Designing a nanobody against a Bacillales PRD domain-containing protein

The surface this nanobody covers on its target, a PRD domain-containing protein from Bacillales, is a patch of helices and adjoining loops where hydrophobic side chains lie beside acidic ones. All effects on binding described here come from structure prediction, so neither the structures nor the outcomes are laboratory measurements.

Target sequence: MEGKVQELYRKSENYELCVEVMQFTENLLRQEHIQTTDAQKLSLLSHLSAMVYRSTHKERIEPIDKHLFQEVSKQSIEMAEKVCNRLTDLHEDEKYLLSIHFETAKMKD

Starting nanobody: QLQLVESGGGLVQAGGSMRLSCAASRNVLLFTMGWHRQAPGKQRELVAKIDIEGTDYADSVKGRFTISRDNTKNTVYLQMNSLKVEDTAVYYCAALNLRTQETYWGQGTQVTVSS

Predicted structure:
């Protein structure tokens, strides 16, 4: 696990920023009482690494079809927005892609 | 509810390739999607699955089969390469709702690999 984590931090091409964003995200999950498995943490880090890469290289995603995200809770989108706001030069739709990770990690009712 | 329709099956020669498609009747963003297969006289077995956490494959198909999804089309694909006679089966698409834990099944598509 740690070897894969280090690889993902390097792939972001801004190692220190990616570590900071991951730490911010883990704190946010803790504040919202959301527990994640090791697999979910790795998937989340993979996504955050790609976001940091896009921020650093000013590569914006294409606009998404927001209709696809009707079932994602406001909580998950708001958490994602907070994380995205730690980075610059991201498409505003990045929060929707990231929100999937928070939504699937939440405990079932 | 959720309806799944498989397509792309048929007859293929050993060593060949085939791509299966599974069209869902609604958004499956928050589902684990998968392919299972059932050969004559055998139990249904998981072949591949995909969700937000990644992909997973049965040992018998690793390196030969690839699962993928296109959320804009509500469609999941199974690319099957280097097919073997042992891959002959009815292939079923499955969807697991991550919130309710309900599983939905397609009606299946026949894949026949001839030597």
């Amino acid at each position: 696990m740690e070897g894969k984590v280090q690889e993902l931090y390097r792939k972001s091409e801004n190692y220190e920023l990616c570590v900071e964003v991951m730490q911010f995200t883990e704190n946010l999950l803790r504040q919202e009482h959301i527990q994640t498995t090791d697999a979910q943490k790795l998937s989340l880090l993979s996504h955050l690494s790609a976001m940091v890469y896009r921020s650093t290289h000013k590569e914006r995603i294409e606009p998404i079809d927001k209709h696809l995200f009707q079932e994602v809770s406001k909580q998950s989108i708001e958490m994602a927005e907070k994380v995205c706001n730690r980075l610059t030069d991201l498409h505003e739709d990045e929060k929707y892609l990231l929100s999937i990770h928070f939504e699937t990690a939440k405990m079932k009712d | 509810q959720l309806q799944l329709v498989e397509s792309g099956g048929g007859l293929v020669q050993a060593g060949g390739s085939m791509r299966l498609s599974c069209a869902a009747s609604r958004n499956v963003l928050l589902f684990t999607m998968g392919w299972h297969r059932q050969a004559p006289g055998k139990q249904r077995e998981l072949v591949a699955k995909i969700d937000i956490e990644g992909t997973d494959y049965a040992d018998s198909v690793k390196g030969r089969f690839t699962i993928s999804r296109d959320n804009t089309k509500n469609t999941v694909y199974l690319q099957m390469n280097s097919l073997k006679v042992e891959d002959t089966a009815v292939y079923y698409c499955a969807a697991l709702n991550l919130r309710t834990q309900e599983t939905y099944w397609g009606q299946g598509t026949q894949v026949t690999v001839s030597s």

Numbering runs sequentially along each chain, not by an antibody scheme. In the nanobody's CDR1, R26 forms a salt bridge with target E71, N27 hydrogen-bonds to the backbone of target L68, and L29 and L30 rest on the patch. CDR2 contributes I52 and E53, and CDR3 contributes R99. Each candidate mutates the parent sequence, meaning the best nanobody so far, and is compared with it.

The first candidate combines R26K and R99Y. R26 pairs with target E71, while R99 pairs with target E103 and hydrogen-bonds to the backbone of target E71. The combination is predicted to be severely damaging, and no reliable binding pose emerges. Lysine keeps its positive charge and tyrosine does not, but their effects cannot be separated here.

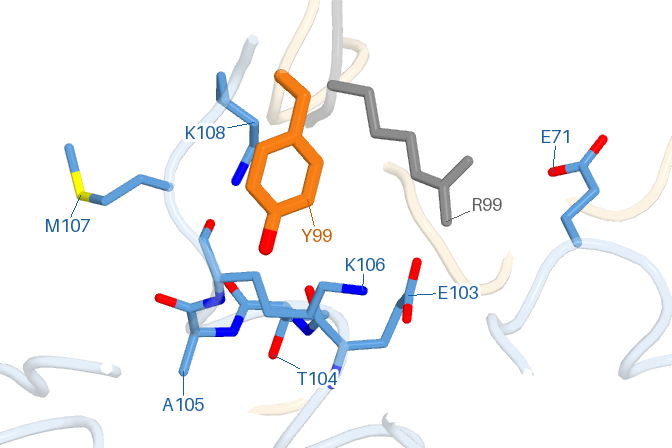
R99Y overlaid on the parent's pose, with the old side chain in gray, the new one in orange and target residues, including E71 and E103, in blue. Only one of the repeated predictions is pictured each time, with dashes for its possible hydrogen bonds; the text goes by what most predictions agree on, which may be fewer bonds.

Next, R26Y replaces the same partner of target E71, and L98N changes a CDR3 leucine that grazes target T104. Together they are predicted to be damaging. The nanobody's placement becomes uncertain, possibly because tyrosine cannot form the salt bridge.

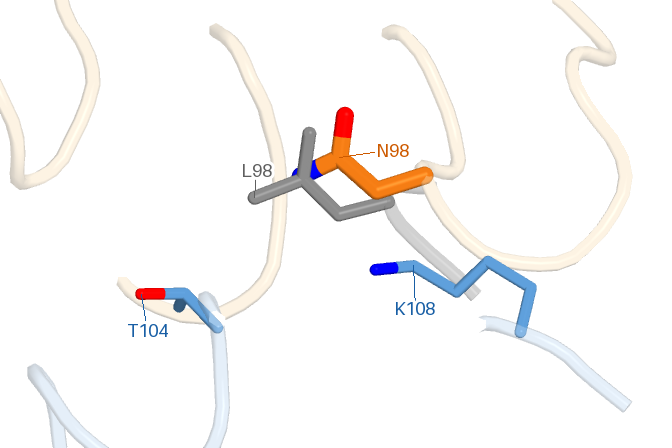
L98N overlaid on the parent's pose, near target T104 and K108.

L29E and L30I alter both CDR1 leucines, the first lying against target F69 and I100, the second against target E71 and E103. The predicted effect is highly damaging, with no dependable pose. Burying a carboxylate against hydrophobic residues is a plausible cause, although L30I may contribute.

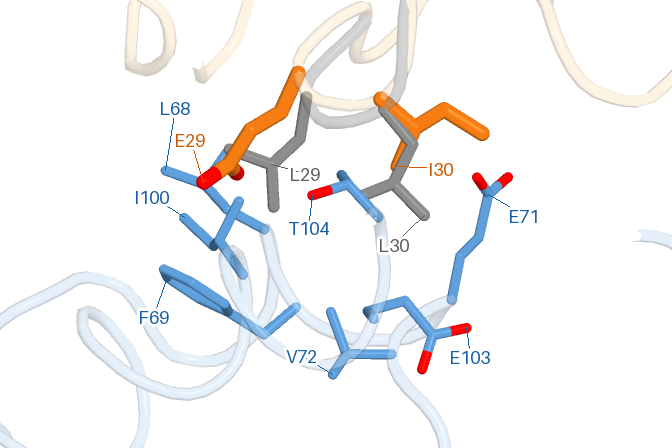
L29E and L30I overlaid on the parent's pose, among target F69, E71, I100 and E103.

Another candidate pairs L30I with E53F, replacing a CDR2 glutamate that hydrogen-bonds to target Q40. This is predicted to be damaging and leaves the pose unresolved. Either isoleucine's different branching or the loss of a polar side chain could be responsible.

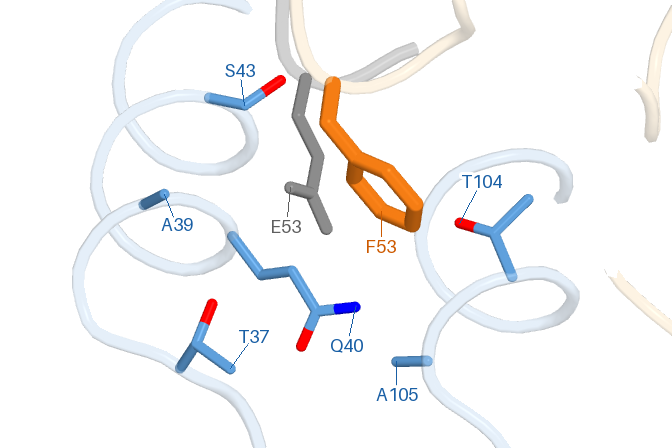
E53F overlaid on the parent's pose, near target A39, Q40 and S43.

L29W, on its own, enlarges the side chain that meets target F69 and I100. It is predicted to be very damaging, and no convincing complex forms. Hydrophobicity alone is apparently not enough, and the indole may be too large for this spot.

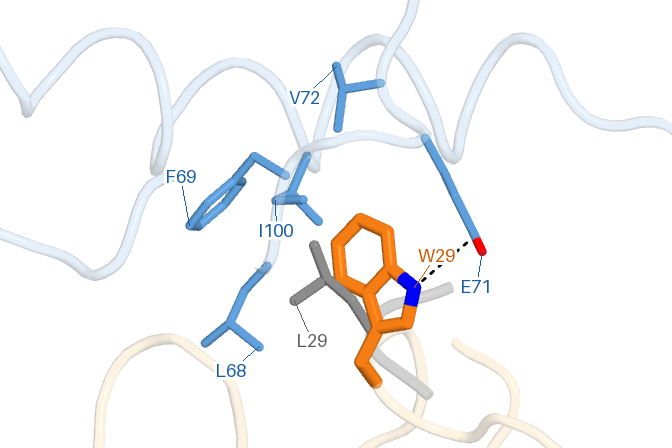
L29W beside target L68, F69 and I100.

I52H and L98S change a CDR2 isoleucine resting on target I100, H101 and T104, and the leucine at the edge of target T104. The pair is predicted to be advantageous, and both mutations enter the parent sequence. H52 keeps the same neighbors, and S98 still only brushes target T104. Elsewhere, E53 settles against target S43, and R99 loses its hydrogen bond to the backbone of target E71. Polar side chains may suit the surroundings of the threonine, but neither mutation can take sole credit.

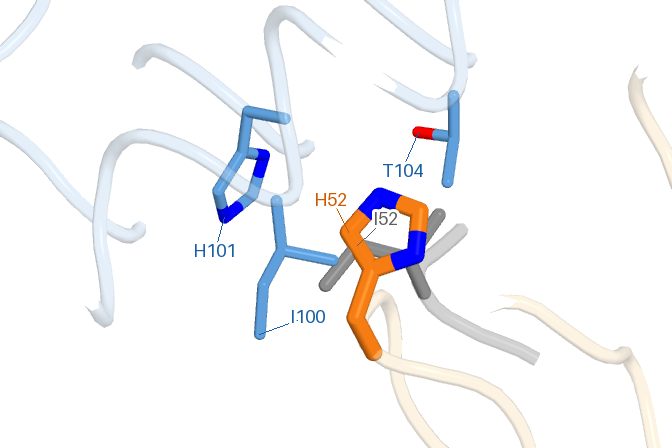
I52H with target I100, H101 and T104.

E53Q neutralizes the residue lying against target S43, while N97D adds a charge at a CDR3 position with no consistent target contact. These are predicted to be advantageous and are both carried forward. Q53 stays against target S43 and D97 finds no steady partner, so the contacts do not explain the gain.

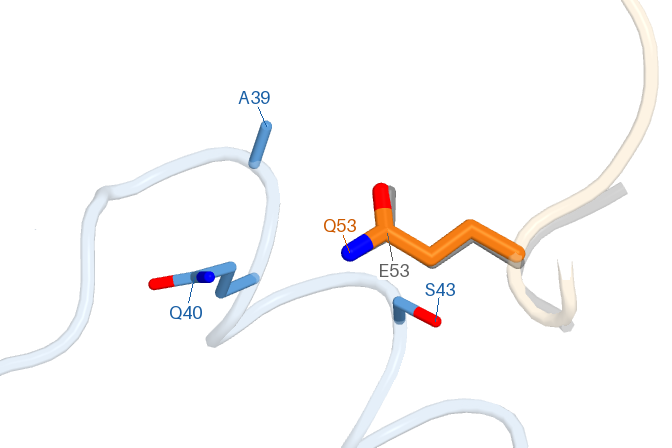
E53Q near target A39, Q40 and S43.

R99I replaces the arginine that now pairs with target E103 and leans on target M107. By itself, it is predicted to be severely damaging. The nanobody cannot be placed reliably, which suggests that a short hydrophobic side chain cannot supply arginine's reach and polar interactions.

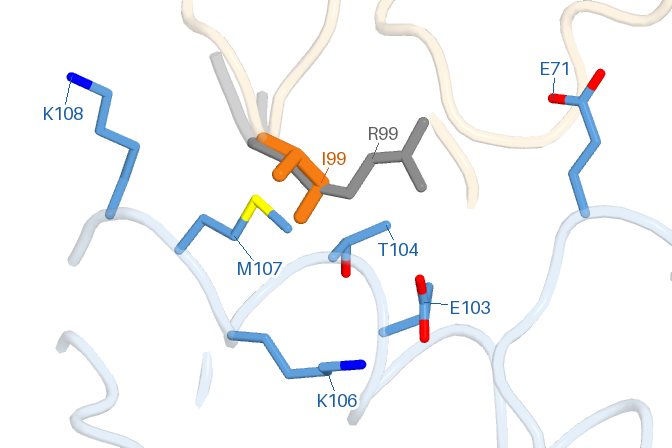
R99I overlaid on the parent's pose, near target E103 and M107.

Q53F and Q101N change the glutamines touching target S43 and, from CDR3, target K108. The prediction is that they are damaging. F53 moves onto target I100 and H101, H52 loses its packing against target H101 and T104, and the nanobody's N101 makes no lasting contact. The phenyl ring may be competing with H52 for the same surface.

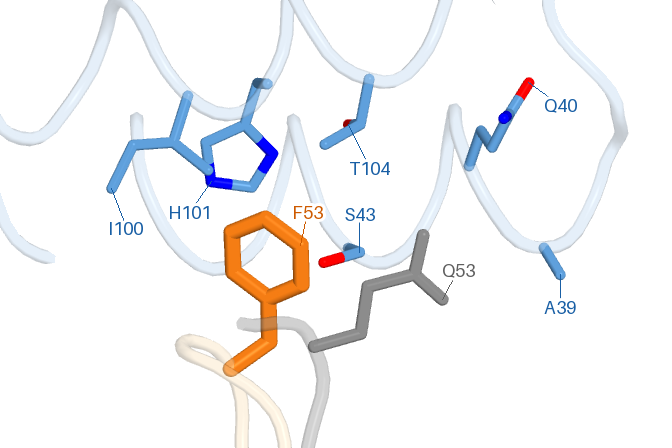
Q53F with target S43, I100 and H101.

T32I changes a CDR1 residue with no regular target contact, and H52L replaces the histidine that sits on target I100, H101 and T104 and, in this parent, hydrogen-bonds to that threonine. This candidate is predicted to be damaging. I32 remains unengaged, while L52 keeps the packing and adds a backbone hydrogen bond with target S43. Losing the histidine's hydrogen bond may matter, as may the accompanying loss of R99's salt bridge to target E103.

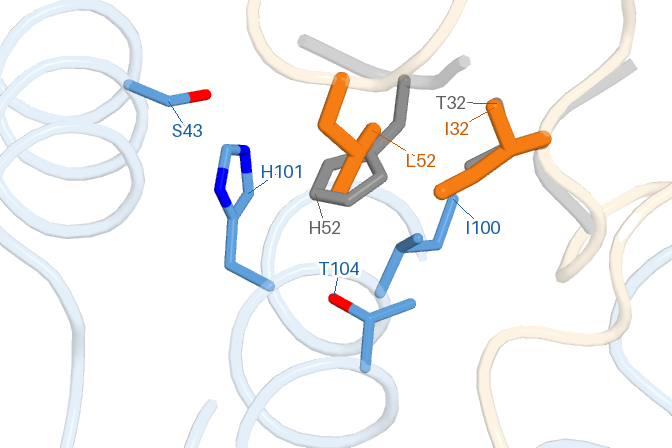
T32I and H52L with target S43, I100, H101 and T104.

H52L then appears with R99V, changing the partners of target T104 and E103 together. The result is predicted to be highly damaging, with no trustworthy pose. Given R99I, removing the arginine is probably the larger problem.

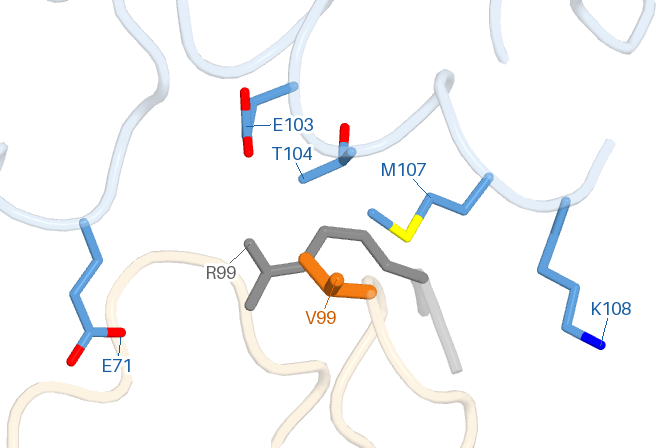
R99V overlaid on the parent's pose, near target E103, T104 and M107.

Q53F, at the contact with target S43, is now combined with S98L, which reverts a serine that has come to hydrogen-bond to the backbone of target T104. The pair is predicted to be tolerated, with no clear change, so the parent sequence stays. F53 touches target H101 and L98 rests on target T104, while H52 loses its packing on both and R99 loses its salt bridge to target E103. New hydrophobic contact may offset those losses.

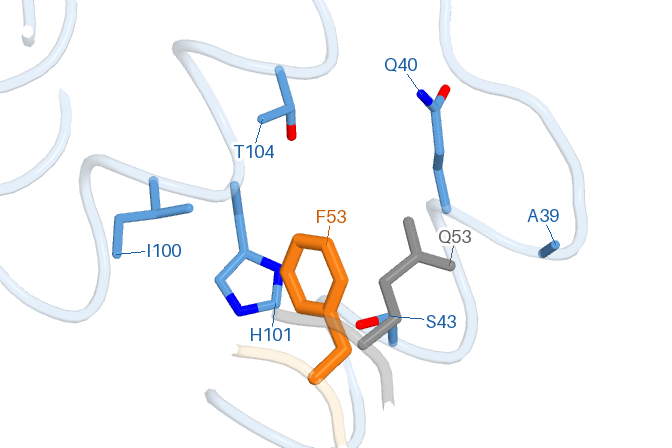
Q53F near target S43, H101 and T104.

Q101K changes only the nanobody glutamine lying against target K108. It is predicted to be advantageous and joins the parent sequence. K101 merely skims target M107, but R99 gains contact with target K106. A lysine is not an obvious fit beside the target's own lysines, so the benefit may be indirect, through the positioning of CDR3.

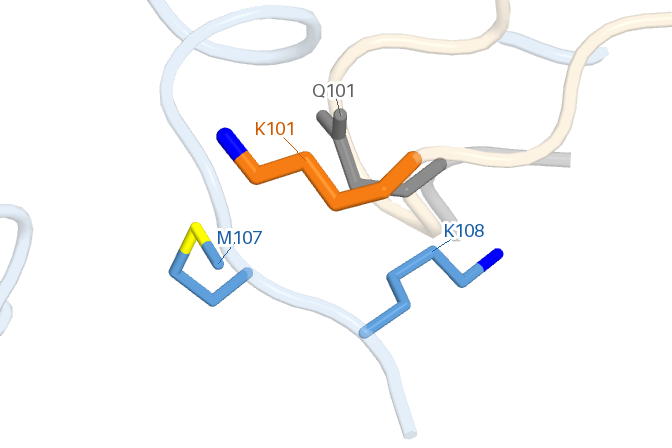
Q101K near target M107 and K108.

R26S and L29V shorten the CDR1 side chains that meet target E71 and target F69 and I100, respectively. They are predicted to be very damaging, and the pose becomes indeterminate. Both the missing charge and the reduced hydrophobic reach could contribute.

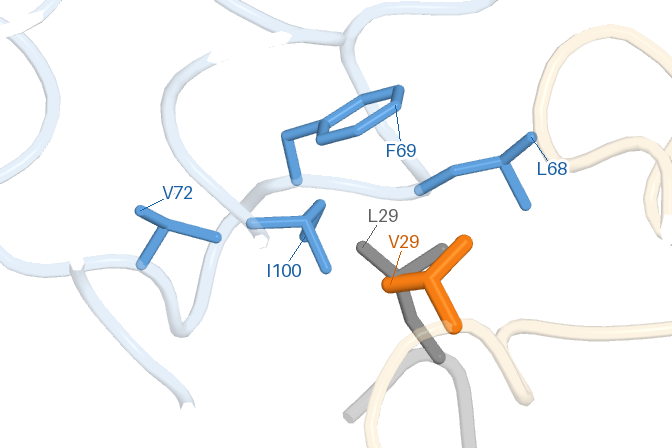
L29V beside target F69, V72 and I100.

R26N changes the partner of target E71 in isolation. This single mutation is predicted to be severely damaging, leaving no credible pose. That points to the arginine as an anchor, probably through its salt bridge.

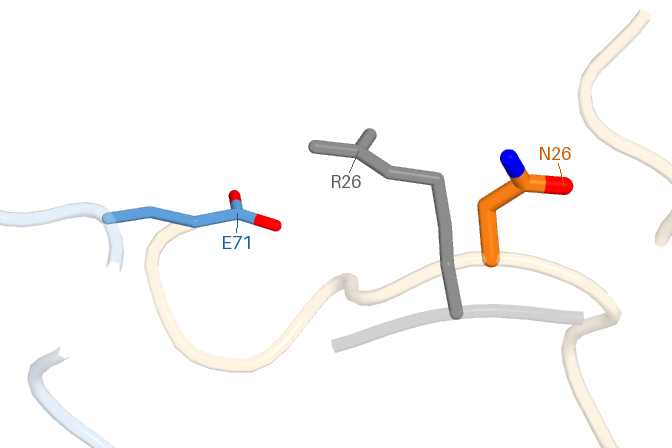
R26N overlaid on the parent's pose, beside target E71.

R26Y and R99K replace both interface arginines. R26 pairs with target E71, and R99 now pairs with target E103, lies along target T104, K106 and K108, and shares a backbone hydrogen bond with that last lysine despite their like charges. The predicted outcome is highly damaging, with no settled pose. Because R26 changes too, this does not show whether lysine alone could serve at position 99.

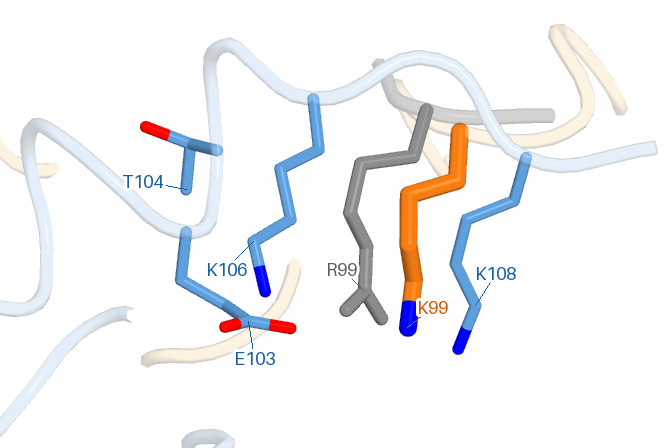
R99K overlaid on the parent's pose, among target E103, T104, K106 and K108.

R99Y alone puts an aromatic ring into that network around target E103. It is predicted to be very damaging, and the complex is no longer well defined. A large side chain with a hydroxyl apparently cannot stand in for a flexible, charged one.

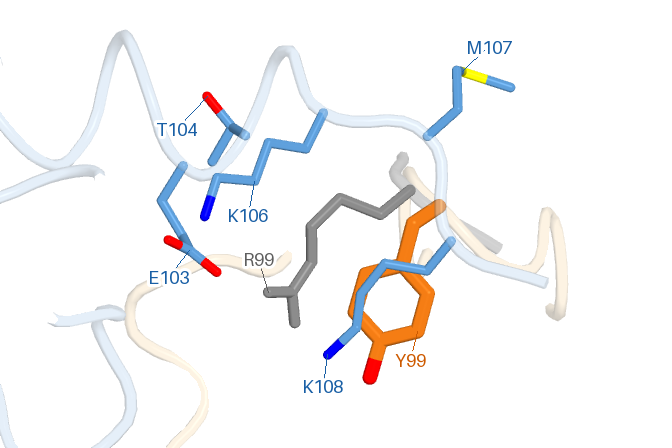
R99Y overlaid on the parent's pose, near target E103, K106 and K108.

S98R replaces the serine bonded to the backbone of target T104. The mutation is predicted to be severely damaging. R98 lies against that threonine, while R99 switches its salt bridge from target E103 to target E71 and loses both its contact with target K106 and its backbone bond to target K108. A second arginine seems to push its neighbor out of place.

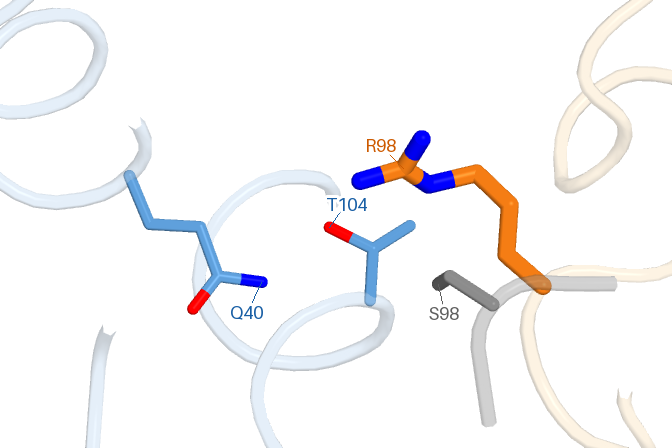
S98R with target Q40 and T104.

The best design overall carries I52H, E53Q, N97D, L98S and Q101K. Together these are predicted to be strongly advantageous over the starting nanobody, although confidence in the modelled interface is only moderate.

Final nanobody: QLQLVESGGGLVQAGGSMRLSCAASRNVLLFTMGWHRQAPGKQRELVAKIDHQGTDYADSVKGRFTISRDNTKNTVYLQMNSLKVEDTAVYYCAALDSRTKETYWGQGTQVTVSS

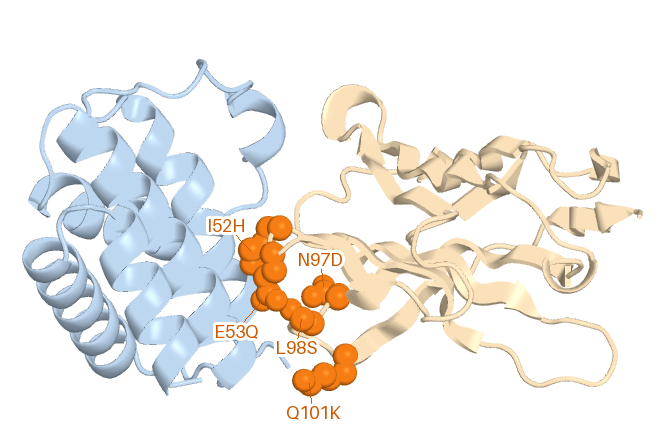
The final complex, with the target in pale blue, the nanobody in pale orange and side chains that differ from the start as orange spheres.

For this target, the predictions favor a binder with arginines at positions 26 and 99, facing target E71 and E103, and a leucine-sized hydrophobic side chain at 29, against target F69 and I100. Around these, the nanobody's N27 and framework N71 meet target L68, and L30 covers target E71, E103 and T104. They also favor histidine at 52, glutamine at 53, aspartate at 97 and serine at 98, though these arrive in pairs, and leucine at 98 is tolerated alongside F53. Lysine at nanobody position 101 is the one gain shown in isolation. The changes they argue against are replacing either interface arginine, altering the size or charge of L29, and placing another arginine at 98.